# Fitting a nanobody to a NifB/NifX family protein

A tyrosine on a helix stands at the centre of this site, offering a broad ring to pack against and a hydroxyl for hydrogen bonds. It belongs to our target, a NifB/NifX family molybdenum-iron cluster-binding protein.

The target: MTRVCVPTAGPGGLEDAVGEHFGRVPTYTIFDSGTRKVEIVGNTSEHAGGSGLPADILSKLNINVLLCRGAGRRALDIFGNNGIEVCIGVDGTAGEAIYAWKAGTLSSASNADACQQHAFHDHTKDET

The starting nanobody: QVQLQESGGGLVQPGGSLRLSCAASGSIASLNGLGWYRQPPGKQREWVATIFKSRPPTYADSVKGRFAISRDNAKNTVYLQMNDLKPEDTAVYYCNALDGAEESWGQGTQVTVSS

Structure prediction before any mutation:
Amino acid sequence: MTRVCVPTAGPGGLEDAVGEHFGRVPTYTIFDSGTRKVEIVGNTSEHAGGSGLPADILSKLNINVLLCRGAGRRALDIFGNNGIEVCIGVDGTAGEAIYAWKAGTLSSASNADACQQHAFHDHTKDET
Amino acid sequence: QVQLQESGGGLVQPGGSLRLSCAASGSIASLNGLGWYRQPPGKQREWVATIFKSRPPTYADSVKGRFAISRDNAKNTVYLQMNDLKPEDTAVYYCNALDGAEESWGQGTQVTVSS
């Protein structure tokens, strides 16, 4: 069971566009790979000086993976400290990003080998 | 929910070519993801290729340069052109789509590469 978050440029959902900036979006679209349910969460960070850094706010949403276009070093440190893997190379809609993540075609921003191969392959490659 | 049906599998010699088709029961233009997976004998299912609405397709390293995924939205069909086939390409090939939040899988088509 993996909760996968995509910053979305509009009202949210799988057909919404991936936002340009993970912290400058109105919504986050969260996909639970186990239940296949989609949740849309409003961005409460007030990015331009609100109650906290977007990365800190995202870290409280119980997500395992963030799919975004990019993130700065400070944000990556916060995500890493909270056990959140950041995958980059996303484009198009949130649904397309999630599909790319499931296929293992996204690059890690936070760790050279963290993205698809640790989270979503069958667990056989470490056990052989 | 879209329903998927693969066809075009069969027995082929090494170095040969085969084209797989995946017919969808509804529009594929709006689907969030379309792709091919395969399950070799005695092994787990593995990803082969993915096609997007506006991005270039992506491929597993083992098939790059030999396989090409394409789509025909008017026919609601996804294709996998397989060239220079090798014995290790022997598998059941599955079409997969993400239809909203729901994955759809075809029943699979057998590809056997043998002398």
């Amino acid at each position: 069971m993996t909760r996968v978050c995509v910053p979305t440029a509009g009202p949210g959902g799988l057909e919404d566009a991936v936002g340009e900036h993970f912290g400058r979006v109105p919504t986050y679209t969260i996909f639970d790979s186990g239940t296949r349910k989609v949740e849309i969460v409003g961005n409460t960070s007030e990015h331009a000086g609100g109650s906290g850094l977007p990365a800190d706010i995202l870290s409280k949403l119980n997500i395992n993976v963030l799919l975004c276009r990019g993130a700065g070093r400070r944000a990556l440190d916060i995500f890493g400290n909270n056990g959140i893997e950041v995958c980059i190379g996303v484009d198009g809609t949130a649904g397309e990003a999630i599909y790319a993540w499931k296929a293992g075609t996204l690059s890690s921003a936070s760790n050279a080998d963290a993205c698809q191969q640790h989270a979503f392959h069958d667990h056989t490659k470490d056990e052989t | 929910q879209v329903q998927l049906q693969e066809s075009g599998g069969g027995l082929v010699q090494p170095g040969g070519s085969l084209r797989l088709s995946c017919a969808a029961s509804g529009s594929i233009a709006s689907l969030n993801g379309l792709g091919w997976y395969r399950q070799p004998p005695g092994k787990q299912r593995e990803w082969v290729a993915t096609i997007f609405k506006s991005r270039p397709p992506t491929y597993a390293d083992s098939v790059k340069g030999r396989f090409a995924i394409s789509r025909d939205n008017a026919k609601n069909t996804v294709y996998l052109q397989m060239n220079d086939l090798k014995p290790e390409d022997t598998a059941v090939y599955y079409c997969n789509a993400l239809d909203g939040a729901e994955e759809s899988w075809g029943q699979g088509t057998q590809v056997t590469v043998s002398s």

That tyrosine, target Y99, meets the binder's G35, T50, N96 and L98. Around it, the binder forms salt bridges with target E15, R36 and K102. Every structure and effect here comes from computer prediction, with nothing measured. Each mutant carries swaps in the binder and is compared with the parent sequence, the best design so far.

## L34Y + N96L

L34 in CDR1 only grazes target Y99, while N96 in CDR3 hydrogen-bonds to it. Is predicted binding up, down or flat after L34Y + N96L?

Far down, with no reliable placement on the target. Leucine cannot make asparagine's side-chain hydrogen bond, a plausible cost, though the bulkier tyrosine may also contribute.

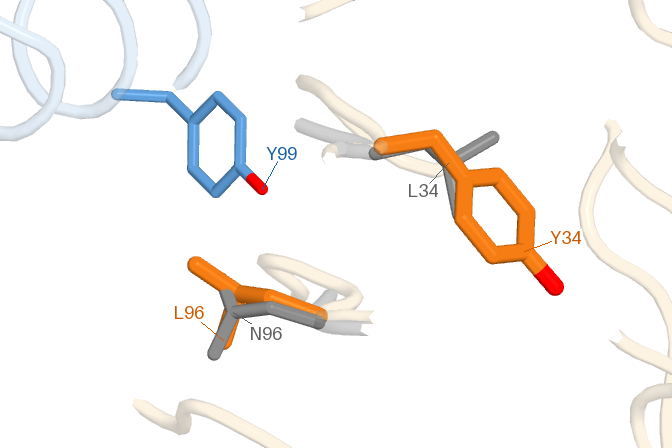
L34Y + N96L overlaid on the parent's pose near target Y99, with old side chains gray, new ones orange and target residues blue. The close-ups each come from a single predicted structure, whose polar contacts are dashed; a bond that most other predictions lack is treated as absent in the text.

## G33D + F52Y

G33 in CDR1 brushes target Y99, and F52 in CDR2 rests on target A100. Does G33D + F52Y compromise binding?

Yes, predicted binding falls and the pose becomes uncertain. Tyrosine keeps the ring, so suspicion leans toward putting a charged side chain where glycine has none.

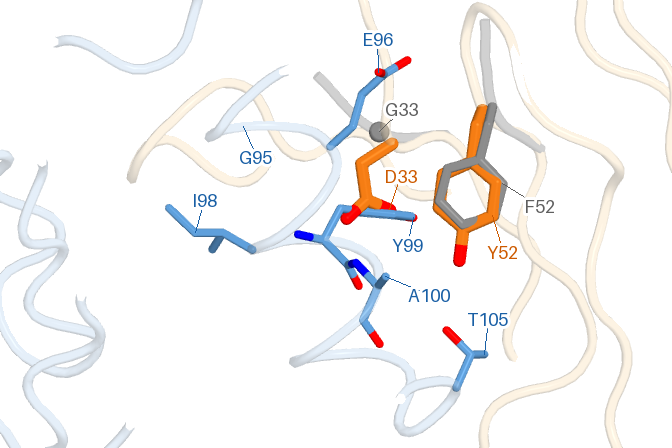
G33D + F52Y overlaid on the parent's pose near target Y99 and A100.

## T58R + G100E

T58 in CDR2 lies against target T105, and G100 in CDR3 skims target L14. Could T58R + G100E boost binding?

No, it is expected to reduce binding sharply, and no dependable complex emerges. Either long, charged side chain may be hard to accommodate.

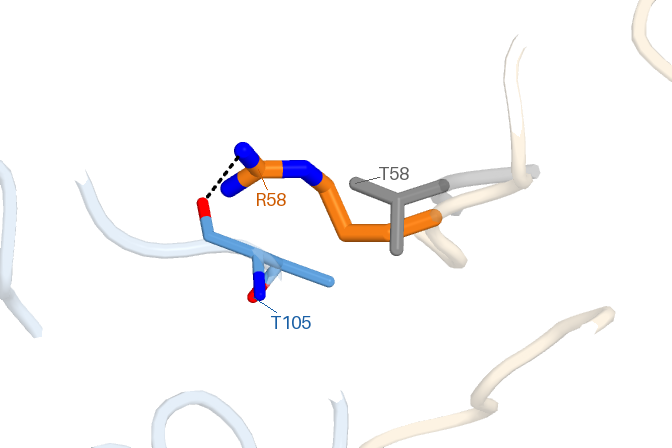
T58R beside target T105.

## N32V + K53R

N32 in CDR1 contacts target G95. K53 in CDR2 pairs with target E15 and meets target E96 through packing and a backbone hydrogen bond. Does N32V + K53R weaken or strengthen binding?

It greatly weakens predicted binding, leaving the pose unresolved. Arginine preserves the charge, so its shape or valine's branching may be responsible.

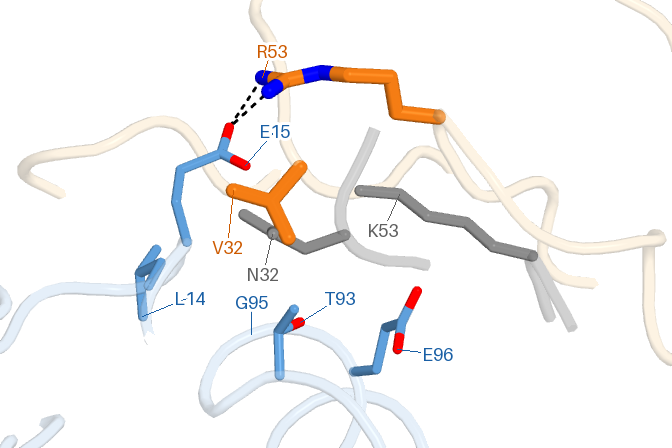
N32V + K53R near target E15, G95 and E96.

## F52E + N96Y

The binder's F52 sits on target A100, and its N96 hydrogen-bonds to target Y99. Would F52E + N96Y help or hurt?

It badly hurts the modelled interaction, and no convincing pose remains. Glutamate probably suits a nonpolar contact poorly, and tyrosine may be too large to reproduce asparagine's bonding.

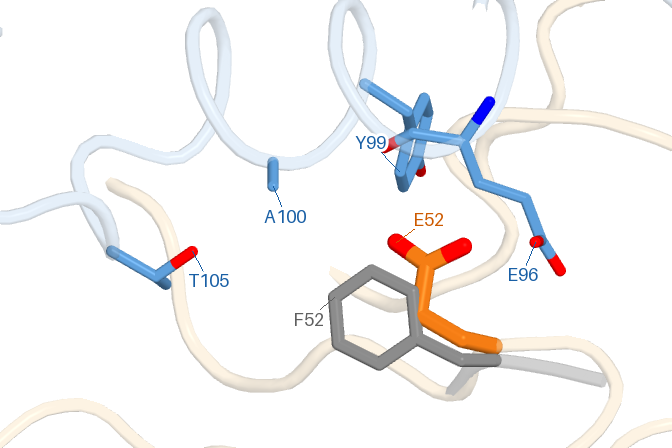
F52E overlaid on the parent's pose near target E96, Y99 and A100.

## N32H + P57T

N32 touches target G95, while P57 in CDR2 has no consistent partner. Up, down or flat: where does predicted binding go with N32H + P57T?

Up, and both swaps join the parent sequence. H32 keeps target G95 and reaches target L14, while T57 still lacks a partner. Elsewhere, F52 gains target Y99, and R55 adds a salt bridge to target D91 and a backbone hydrogen bond to target E96. Histidine's ring may seat the loops better, though losing proline could also relax CDR2.

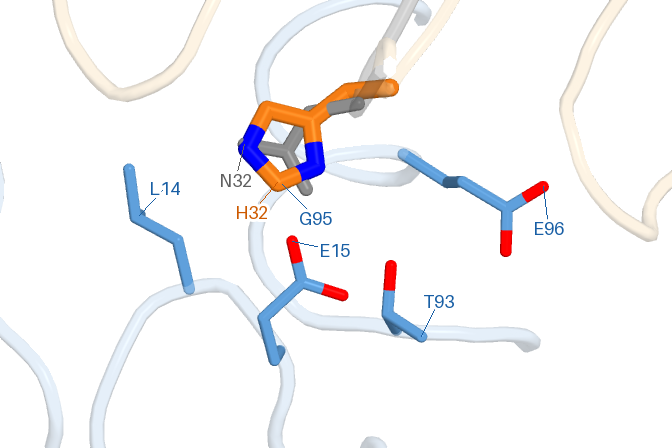
N32H beside target L14 and G95.

## R55W + G100E

R55 in CDR2 now engages target D91 and E96, and G100 lightly touches target L14. Does R55W + G100E compromise binding?

Yes, severely in the prediction, which finds no trustworthy pose. Removing a positive charge and adding a negative one probably suits this site's acidic residues poorly.

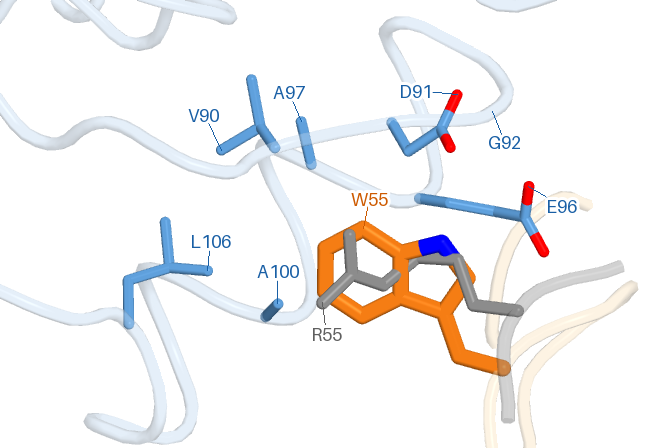
R55W near target D91, G92 and E96.

## G33W + A101E

G33 just reaches target Y99, and A101 in CDR3 leans on target R36. Could G33W + A101E boost binding?

No, computed binding drops steeply and the placement is uncertain. Glutamate near arginine looks attractive, but any benefit may be overwhelmed by fitting tryptophan into a glycine's space.

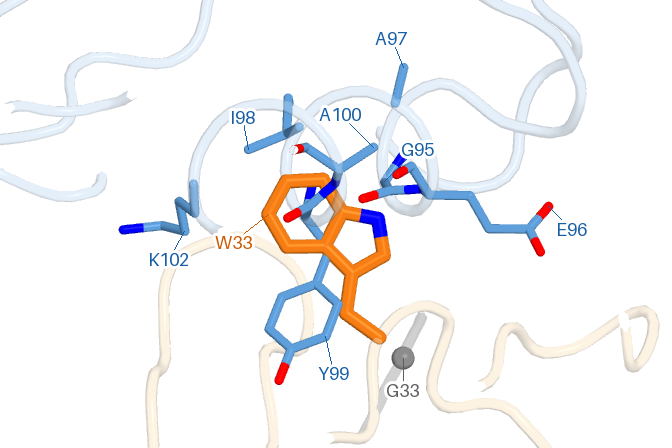
G33W overlaid on the parent's pose near target G95, I98 and Y99.

## F52M + R55K

F52 covers target E96, Y99 and A100, while R55 bridges to target D91 and contacts target E96. Does F52M + R55K weaken or strengthen binding?

It weakens predicted binding greatly, with no settled pose. Hydrophobicity and charge are preserved, so shape may matter: methionine lacks the flat ring, and lysine lacks arginine's broad set of hydrogen-bond donors.

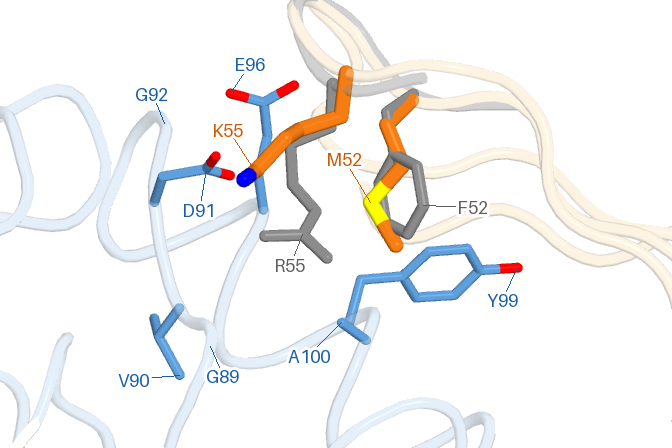
F52M + R55K overlaid on the parent's pose near target D91, E96, Y99 and A100.

## F52W + L98F

F52 spans target E96, Y99 and A100, whereas L98 in CDR3 packs against target Y99. Would F52W + L98F help or hurt?

It helps the predicted interaction, and both swaps are carried forward. W52 keeps the same partners, while F98 reaches target F31, I98, Y99 and K102. R55 picks up target G92, framework W47 loses target A103, and E103 trades its salt bridge with target K102 for packing. Better filling of the largely nonpolar patch beside target Y99 may explain the gain, although neither swap is tested alone.

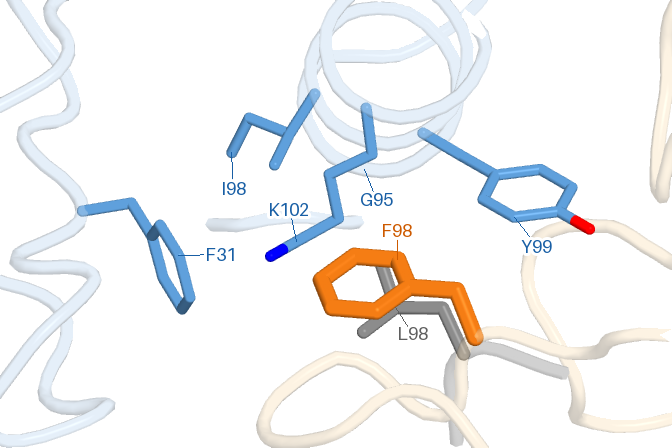
L98F among target F31, I98, Y99 and K102.

## K53Y + G100A

K53 holds target E15 by a salt bridge and target E96 by a backbone hydrogen bond. G100 grazes target L14 and F31. Is predicted binding up, down or flat after K53Y + G100A?

Far down, without a credible pose. Tyrosine cannot supply the salt bridge, and even alanine might disturb a loop shaped around glycine.

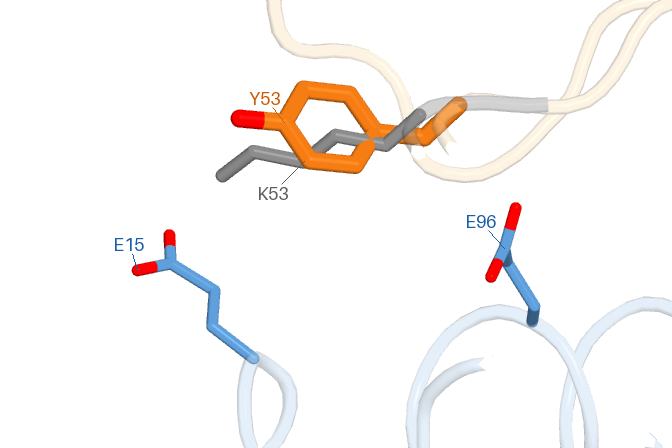
K53Y beside target E15 and E96.

## A97S + G100D

In CDR3, A97 brushes target Y99, and G100 skims target L14 and F31. Does A97S + G100D compromise binding?

Yes, predicted binding suffers heavily. S97 stays marginal, while D100 lands near the negatively charged target E15, and R55 loses its backbone hydrogen bond to target E96. Gains elsewhere, including a restored salt bridge from E103 to target K102, do not compensate. Repulsion probably adds to any cost of replacing glycine.

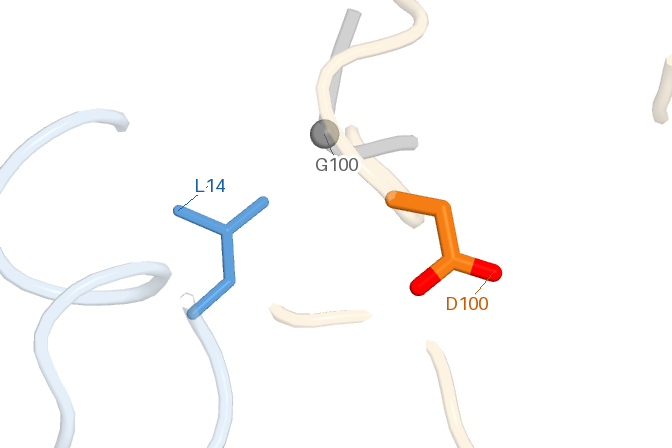
G100D beside target L14.

## W52Y + F98W

W52 lies over target E96, Y99 and A100, and F98 nestles among target F31, I98, Y99 and K102. Could W52Y + F98W boost binding?

Yes, it is expected to, and this mutant becomes the parent sequence. W98 keeps those partners and adds target L14 and G95, while Y52 gives up target Y99. R55 loses target G92 and its backbone bond to target E96, and E103 leaves target K102. The larger ring's coverage plausibly outweighs these losses.

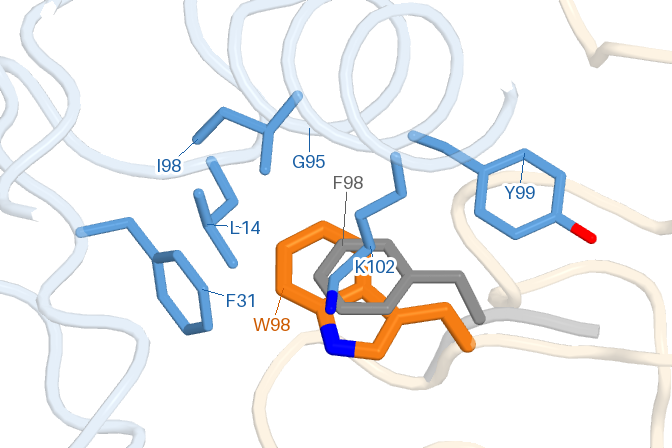
F98W among target L14, F31, G95, I98, Y99 and K102.

## G33F + R55K

G33 sits at the edge of target Y99. R55 packs against target D91 and E96, forming a salt bridge with the former. Does G33F + R55K weaken or strengthen binding?

It weakens modelled binding drastically, and no reliable arrangement appears. Crowding at binder position 33 and lysine's shorter reach are both reasonable suspects.

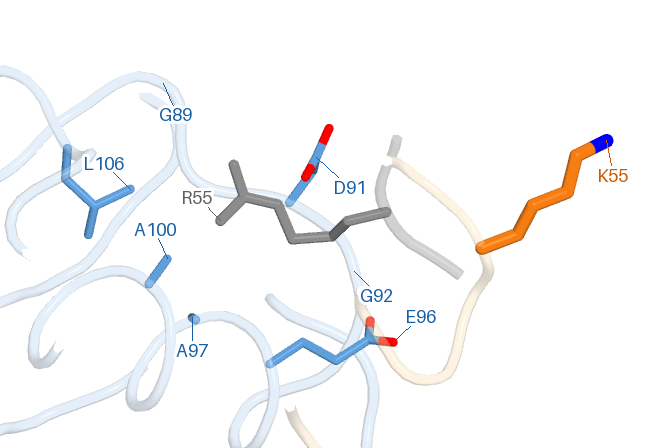
R55K overlaid on the parent's pose near target D91 and E96.

## Y52F + S54T

Y52 contacts target E96 and A100, and its CDR2 neighbour S54 hydrogen-bonds to target E96. Would Y52F + S54T help or hurt?

Neither, really: predicted binding is about level, so the parent sequence stays. F52 regains target Y99, and T54 keeps the hydrogen bonds while adding packing against target E96. H32 also gains target E15, and R55 target G92. The extra contacts do not explain the flat result, but the hydroxyl of Y52 appears dispensable.

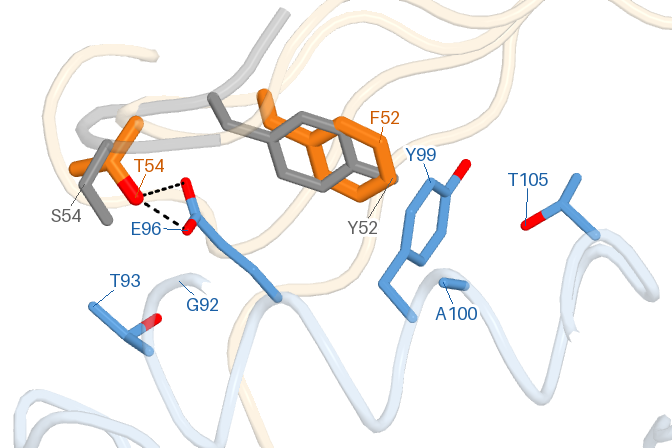
Y52F + S54T near target E96, Y99 and A100.

## H32D + G33A

H32 rests on target L14 and G95, and G33 scarcely meets target Y99. Does predicted binding go up, go down or stay flat with H32D + G33A?

It goes far down, and the pose is undetermined. Aspartate may be repelled by target E15 and E96, or binder position 33 may lack room for even a methyl group.

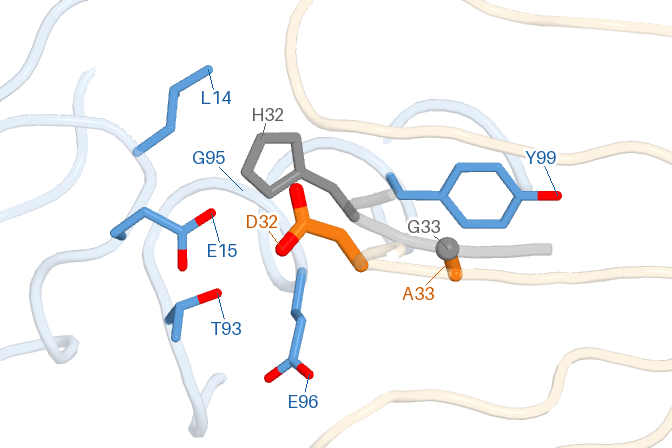
H32D + G33A near target L14, E15, G95, E96 and Y99.

## What the target wants

The best design carries N32H + F52Y + P57T + L98W. Its modelled interface is confident, and its predicted binding is far better than the starting nanobody's.

Its sequence: QVQLQESGGGLVQPGGSLRLSCAASGSIASLHGLGWYRQPPGKQREWVATIYKSRPTTYADSVKGRFAISRDNAKNTVYLQMNDLKPEDTAVYYCNAWDGAEESWGQGTQVTVSS

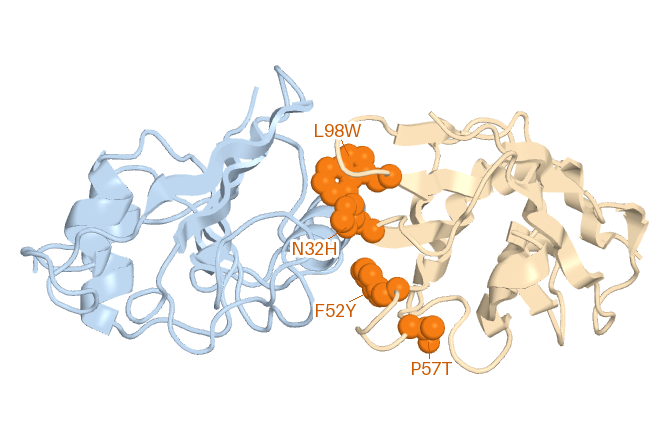
The final complex, with the target pale blue, the binder pale orange and side chains that differ from the start as orange spheres.

Because the swaps come in pairs, lessons about single positions remain inferences. The predictions favor a large aromatic at binder position 98, covering the patch from target L14 and F31 to Y99. They also favor histidine at binder position 32 and an aromatic at 52, where phenylalanine, tyrosine and tryptophan all appear in improved designs.

Around that packing, they favor keeping the binder's polar partners: N96 for target Y99, K53 for target E15, serine or threonine at 54 for target E96, and R55 for target D91. The binder's G35, W47, T50 and E102 also make contact but are never varied.

The predictions argue against replacing the binder's glycines at 33 and 100, removing the ring at 52, or placing acids near target E15 and E96. Even exchanges between lysine and arginine at 53 and 55 appear only in mutants predicted to bind far worse.